The target was a lipocalin-like domain-containing protein.

Target sequence: MTAPVIATLALAALPAWADAPADYEQAVVGKWRLTAALDGADVTSLDEKEAQRLVGRVFTIRRDAITFGDRKCGPSEFEAESVEPRMFVREQFHADAAKLHLPSPVTVVDLSCTSVFIKNAVTLVIAWKGWFFDAVRVKR

Starting nanobody, numbered sequentially along the chain: EVQLVESGGGLVQPGRSLTLSCAASGFTSSIDAMGWYRQAPGKQRELVAAINSGGTNYADSVKGRFTISRDNAKNSIYLQMNSLRPEDTALYYCAALLDFSPFPYWGQGTQVTVSS

Predicted complex (target, then binder):
């Protein structure tokens, strides 16, 4: 007979987004050109000059792999969650969401080796090596 | 599993020095960056110093007094803390950002107490 101590806020119903991973998979699968280096986290692999040099390059998300230049990781799981961006970015990335200009709430998709935020119908914010980048889907 | 182990904390008098160490183990990819954070009672965790291949970054409050260094062969970082002040009292955490990881990994922390 155990009575777990559960915070009242933990009783919220799960959002419907968790039931349809294929929909989020389709929203993020594709080629994405980096258009801006928005901001870096507190601990980053890249400095600002290195991040700026990545702008214009193409980040590819496939079901079997994520590729960027000669780097490859995967396969991806496409785990999606609707989050409040200021708290999520602070707690998970140790970063400030102010320059990311994310909607509130925002859908984050965990790709295992990185995460992406669905900013709008045509734009992701991609986390990479401790930096955040705007990215737009590449037409064929 | 990835583990970060801090050491070197303790009780010291103002104006003295300490060196903190952090050793990383259990990683499956390269460590791209490492850093030190601290959390004082009643305050938010804050960055102290970070290091990557491009250089170092320091909080303004420690610049000129603290020095971060890295031994890539040992996957370790060090924090030389000189001219310690009572406001440097905090739990000091090591953090590491691995290649292909979206989030940093954290150590358990080592306590630094600066008091007469």

Every structure and every effect on binding described here was computed rather than measured.

Trial 1 made the substitution D32T in CDR1, which was predicted to destabilize the complex. The binder's D32 had rested against target S45, hydrogen-bonded to it and formed a salt bridge with target K129. The variant could not be placed reliably on the target, so its contacts were unknown. Threonine can form hydrogen bonds but has no charge, making the lost pairing with lysine a likely cause.

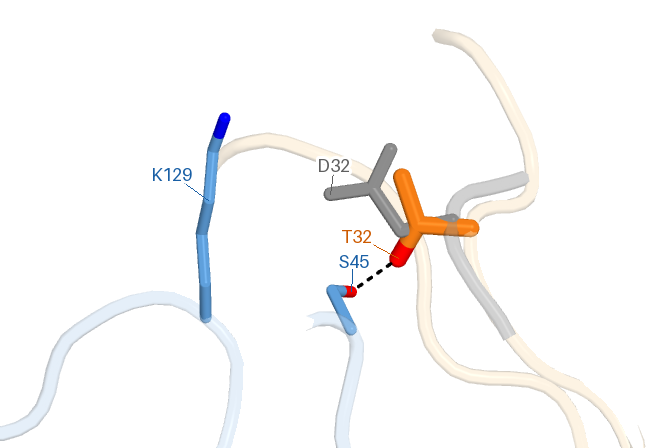
D32T is shown beside target S45 and K129, with the old side chain in gray, the new one in orange and the target's residues in blue. Here and below, any dashes link polar atoms that lie close in one sampled model; the text goes by what most predictions agree on, which may be fewer bonds.

In trial 2, P104F in CDR3 gave a predicted loss. The proline had lain against target H94, and no dependable model of the complex emerged with phenylalanine. The aromatic ring may have been too bulky or the wrong shape for this site.

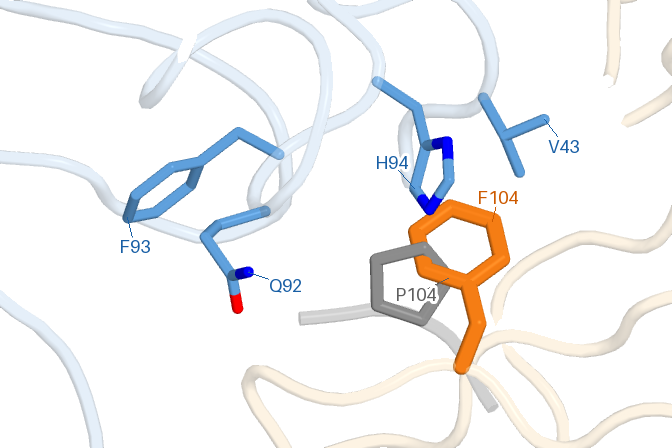
P104F is shown with target V43, Q92, F93 and H94.

Trial 3 introduced G54R in CDR2, and the result was a predicted loss. The glycine had made no consistent contact with the target, and the variant's binding mode was uncertain, so contacts did not explain the outcome. The starting nanobody remained the parent sequence.

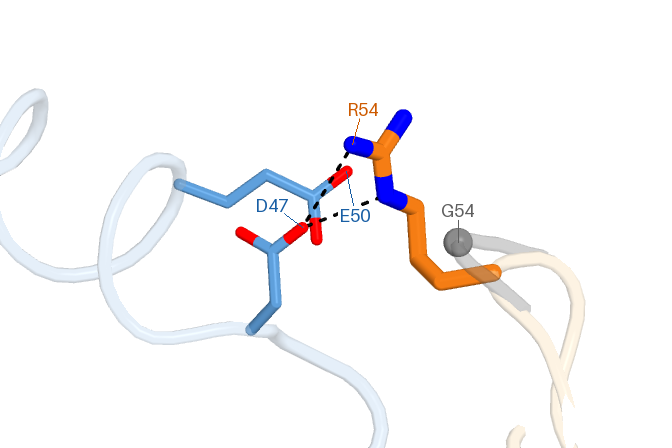
G54R appears alongside target D47 and E50.

N52R, the CDR2 substitution in trial 4, was predicted to stabilize the complex. Asparagine had hydrogen-bonded to the backbone of target T44. Arginine instead lay against target S45 and formed salt bridges with target D47 and E50, suggesting that a long, positively charged side chain suited this acidic patch. In the binder's framework, Y37 gained a hydrogen bond to the backbone of target D42, while L47 lost contact with that residue. N52R entered the parent sequence.

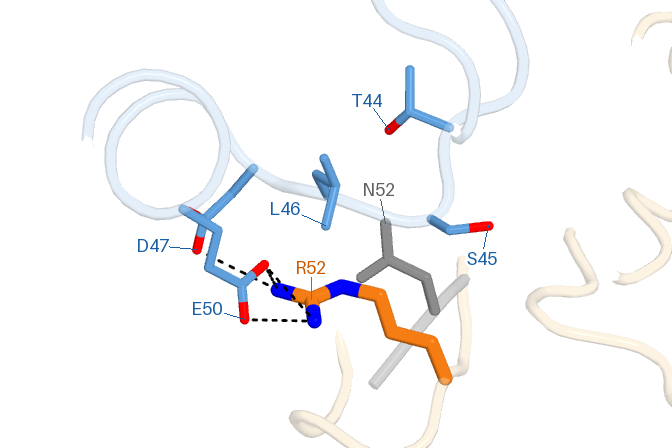
N52R is shown with target T44, S45, L46, D47 and E50.

Trial 5 tested G54N in CDR2 and produced a predicted gain. Where glycine had offered no lasting contact, asparagine formed a hydrogen bond with target E50. A neutral amide can donate a hydrogen bond to a carboxylate, and this added link probably accounted for the improvement. G54N was carried forward with N52R.

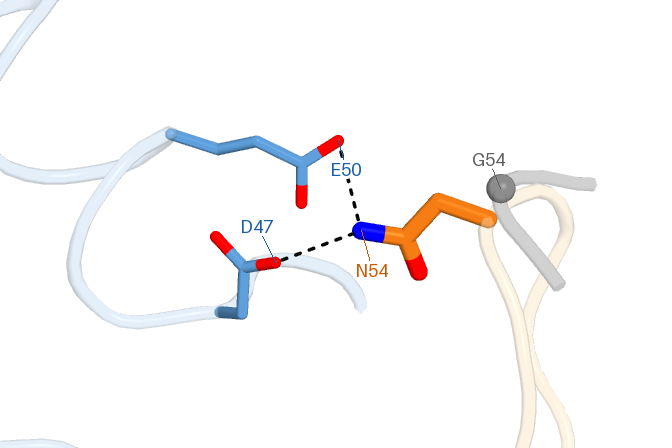
G54N is drawn beside target D47 and E50.

In trial 6, the CDR3 substitution P102A was predicted to destabilize the complex. Proline had contacted target T114, and alanine kept that contact while also reaching target F93, so the contacts alone did not explain the loss. Proline restricts the backbone, and the loop may have benefited from that restraint in this parent sequence.

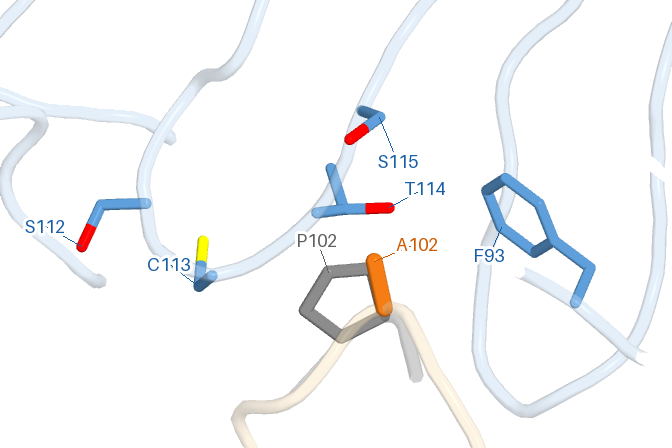
P102A is shown with target F93, C113, T114 and nearby residues.

Trial 7 made N54D in CDR2, with a large predicted loss. Asparagine had hydrogen-bonded to target E50, whereas the aspartate variant had no trustworthy bound structure. The two side chains are almost the same size, which pointed to chemistry as the cause: aspartate lacks the amide's hydrogen-bond donor and would bring a negative charge close to target D47 and E50.

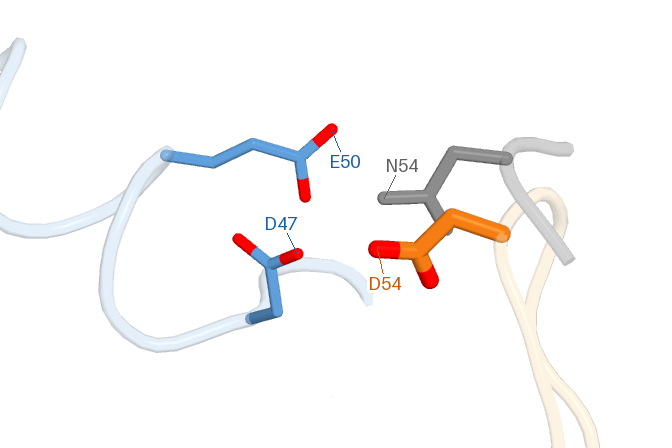
N54D appears with target D47 and E50.

Trial 8 combined substitutions in CDR1 and CDR3, T28I+P102A, and was predicted to destabilize the complex greatly. The binder's T28 had made no persistent target contact, while its P102 had touched target T114. The new contacts could not be modelled with confidence. P102A alone had cost less in the same parent sequence, so T28I seemed to add to the damage, either by itself or through the combination.

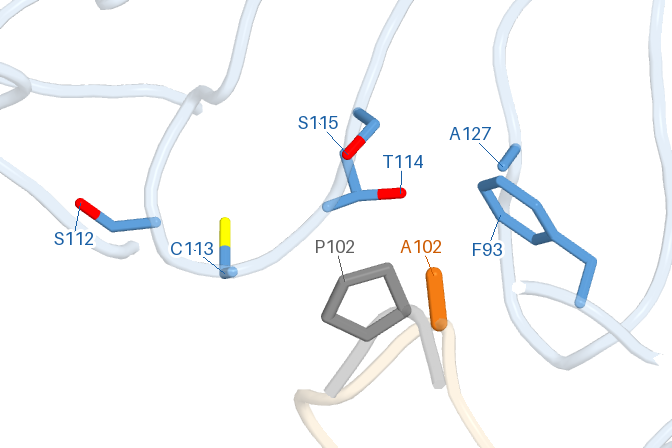
P102A, one of the paired substitutions, is shown with target F93, C113, T114 and A127.

For trial 9, N54Y in CDR2 brought a predicted loss. Tyrosine leaned against target E50 but did not reproduce asparagine's hydrogen bond to it. The binder's Y37 gained a hydrogen bond to the backbone of target V43, which was evidently not enough to compensate. Taken with the arginine and aspartate variants, this suggested that position 54 preferred a compact, neutral hydrogen-bond donor.

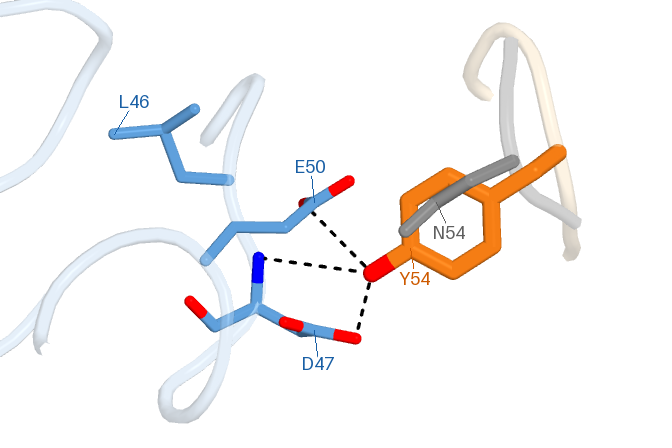
N54Y is drawn with target L46, D47 and E50.

Trial 10, R52S+D99S in CDR2 and CDR3, gave a large predicted loss. In the model of the current parent sequence, binder R52 rested on target S45, and binder D99 formed salt bridges with target R71 and K129. The variant found no convincing placement. Short, neutral serines could probably replace neither arginine's reach nor aspartate's charge, but the share due to each substitution could not be separated.

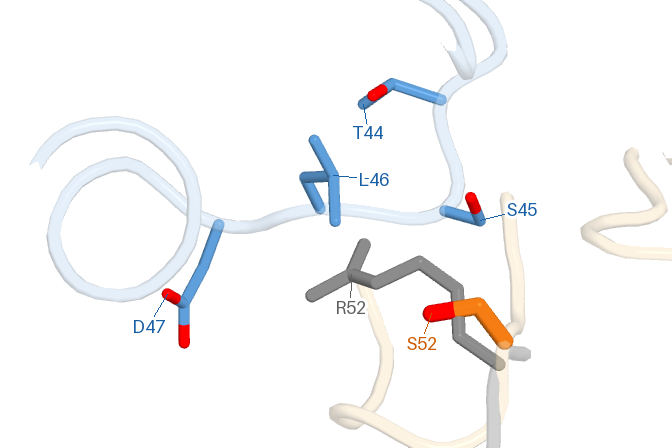
R52S, one of the paired substitutions, appears with target T44, S45, L46 and D47.

In trial 11, L97N in CDR3 was predicted to destabilize the complex severely. Leucine had nestled against target V43, T44 and K129, while asparagine only grazed target V43 and G130. Binder Y37 lost its hydrogen bond to the backbone of target D42, and binder P104 and W106 lost contact with target V43, although binder P102 gained contact with target C113. Putting a polar amide in place of a hydrophobic side chain appeared to loosen the whole cluster around the target's valine.

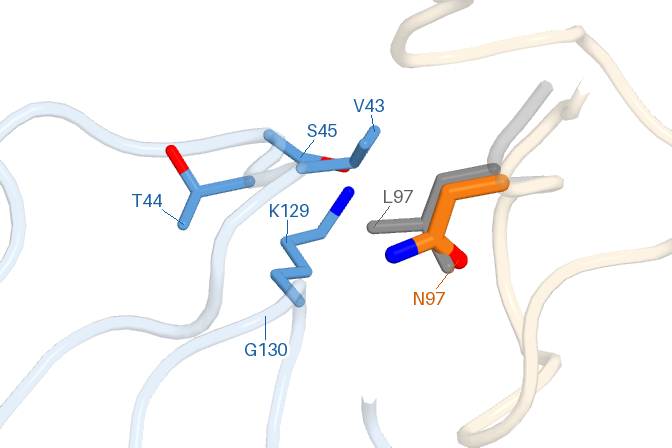
L97N is shown with target V43, T44, S45, K129 and G130.

Trial 12 placed P102Y in CDR3, and a large predicted loss followed. Proline had sat against target T114, and no reliable arrangement was found with tyrosine. Its large ring may have crowded the neighboring target loop, which would fit the milder penalty for alanine. The parent sequence still carried only N52R+G54N.

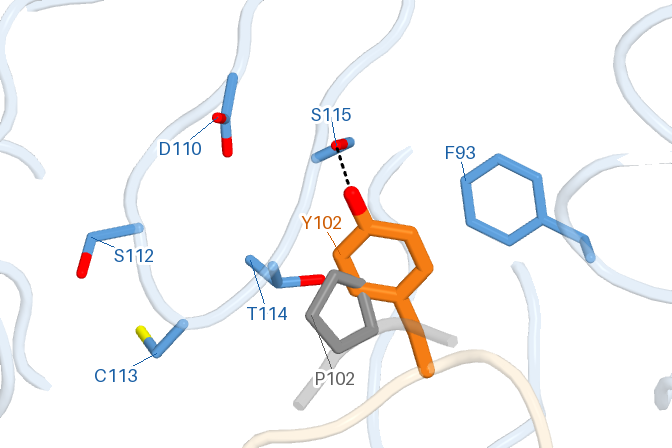
P102Y is drawn with target F93, D110, S112, C113, T114 and S115.

Trial 13 paired substitutions in CDR2 and CDR3, S53G+P104L, for a predicted gain. Neither serine nor glycine at binder position 53 engaged the target consistently, and leucine at 104 touched the same target residues as proline, V43 and H94. The changes in contact lay elsewhere. Binder Y37 moved its hydrogen bond from the backbone of target D42 to the side chain, binder L47 regained contact with that aspartate, and binder R52 reached target L46. Meanwhile, binder L97 parted from target K129, and binder W106 from target V43.

Leucine may have fitted a space that did not suit phenylalanine's rigid ring, or glycine may have let CDR2 settle differently. Neither was tested alone, so neither could take the credit, and both joined the parent sequence.

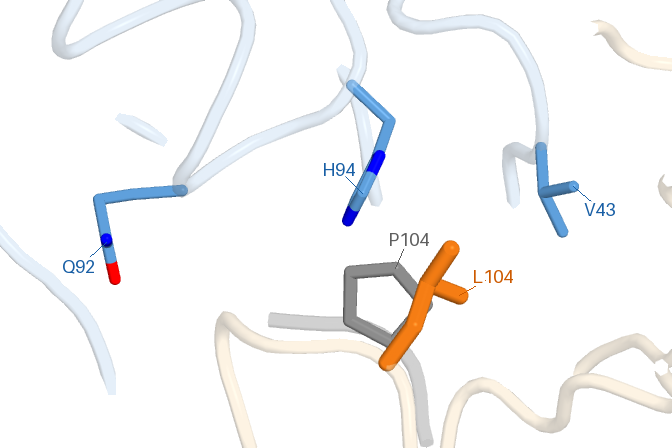
P104L, one of the paired substitutions, is shown with target V43, Q92 and H94.

F100I, made in CDR3 in trial 14, was predicted to stabilize the complex. Phenylalanine had pressed against target R71 and C73, whereas isoleucine only brushed target C113, and binder D99 lost its salt bridge with target K129. These thinner contacts did not account for the gain. One possibility was that a smaller, nonaromatic side chain let the loop sit with less strain. F100I was kept.

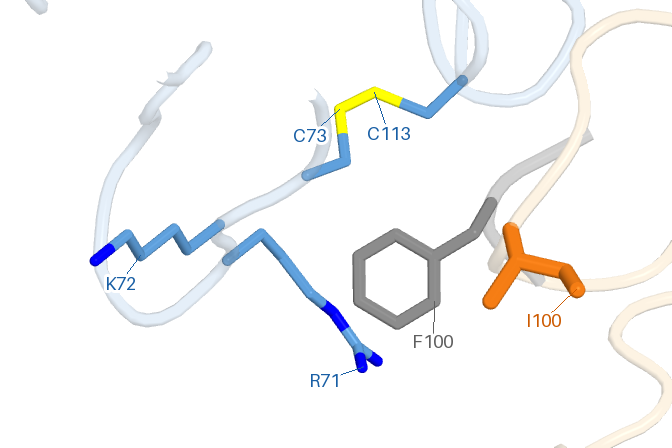
F100I appears beside target R71, K72, C73 and C113.

Trial 15 applied P102A to the updated parent sequence and yielded a predicted gain. Proline had contacted target C113 and T114. Alanine formed a backbone-to-backbone hydrogen bond with target C113 and fitted against target T114, A127 and W128. Next to it, binder S101 gained a hydrogen bond to the backbone of target C113, and binder F103 picked up contact with that cysteine while leaving target Q92. Binder Y37 also reached target H94.

Unlike proline, alanine has a backbone NH to donate, which may have helped the two loops pair. The same substitution had given a predicted loss in trial 6, so its value depended on the surrounding sequence. Some or all of S53G, F100I and P104L had presumably positioned CDR3 to make the pairing possible. P102A became part of the parent sequence.

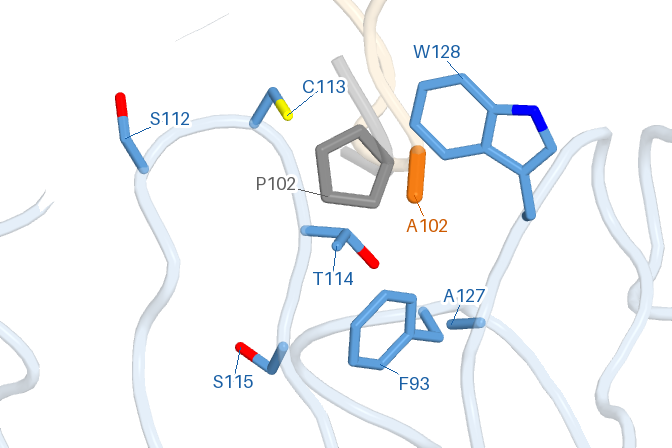
P102A is shown with target C113, T114, A127, W128 and nearby residues.

In trial 16, I100L in CDR3 left predicted binding essentially unchanged. Isoleucine had made only glancing contacts with target R71, K72, C73, C113 and W128, and leucine settled more firmly against R71. However, binder D99 no longer lay against that arginine, binder S101 lost its hydrogen bond to target C113, and binder A102 lost contact with target W128. These changes may have offset one another, and isoleucine was retained.

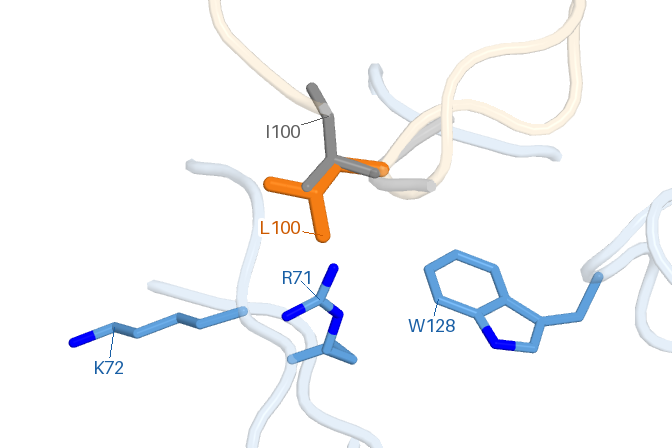
I100L is drawn with target R71, K72 and W128.

The best design overall carried N52R+S53G+G54N+F100I+P102A+P104L. It showed a large predicted gain over the starting nanobody, and its interface was modelled with confidence.

Final sequence: EVQLVESGGGLVQPGRSLTLSCAASGFTSSIDAMGWYRQAPGKQRELVAAIRGNGTNYADSVKGRFTISRDNAKNSIYLQMNSLRPEDTALYYCAALLDISAFLYWGQGTQVTVSS

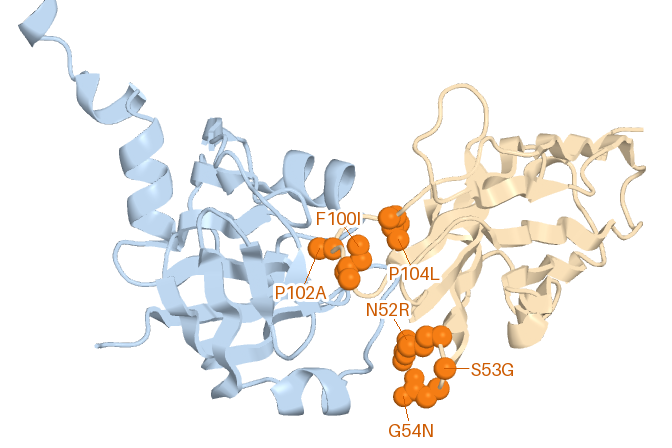
The whole final complex is shown with the target in pale blue, the binder in pale orange and the side chains that differ from the start as orange spheres.

Against this target, the predictions favored a binder that matched both the acidic and the basic parts of the site. Along the target stretch from T44 to E50, they favored arginine at binder position 52, which in the final model hydrogen-bonded to target T44 and lay along S45, L46 and D47. Beside it, they favored a small neutral donor at 54, where asparagine bonded to target D47 and E50. The basic residues were met by binder aspartates, D32 pairing with target K129 and D99 with target R71, although the substitution at 99 was never tested alone.

Around target V43, F93 and H94, the modelled interface rested on the binder's hydrophobic and aromatic residues Y37, L97, F103, L104 and W106, with the clearest evidence for a nonpolar side chain at 97. The predictions also preferred isoleucine or leucine to phenylalanine at binder position 100. Alanine at 102, pairing with the backbone of target C113, was favored only once the other retained substitutions were present. The choices to avoid in the binder, according to these predictions, were removing the charge at 32, placing a charged or bulky residue at 54, shortening 52 and 99 together to serine, making 97 polar, and putting an aromatic ring at 102 or 104.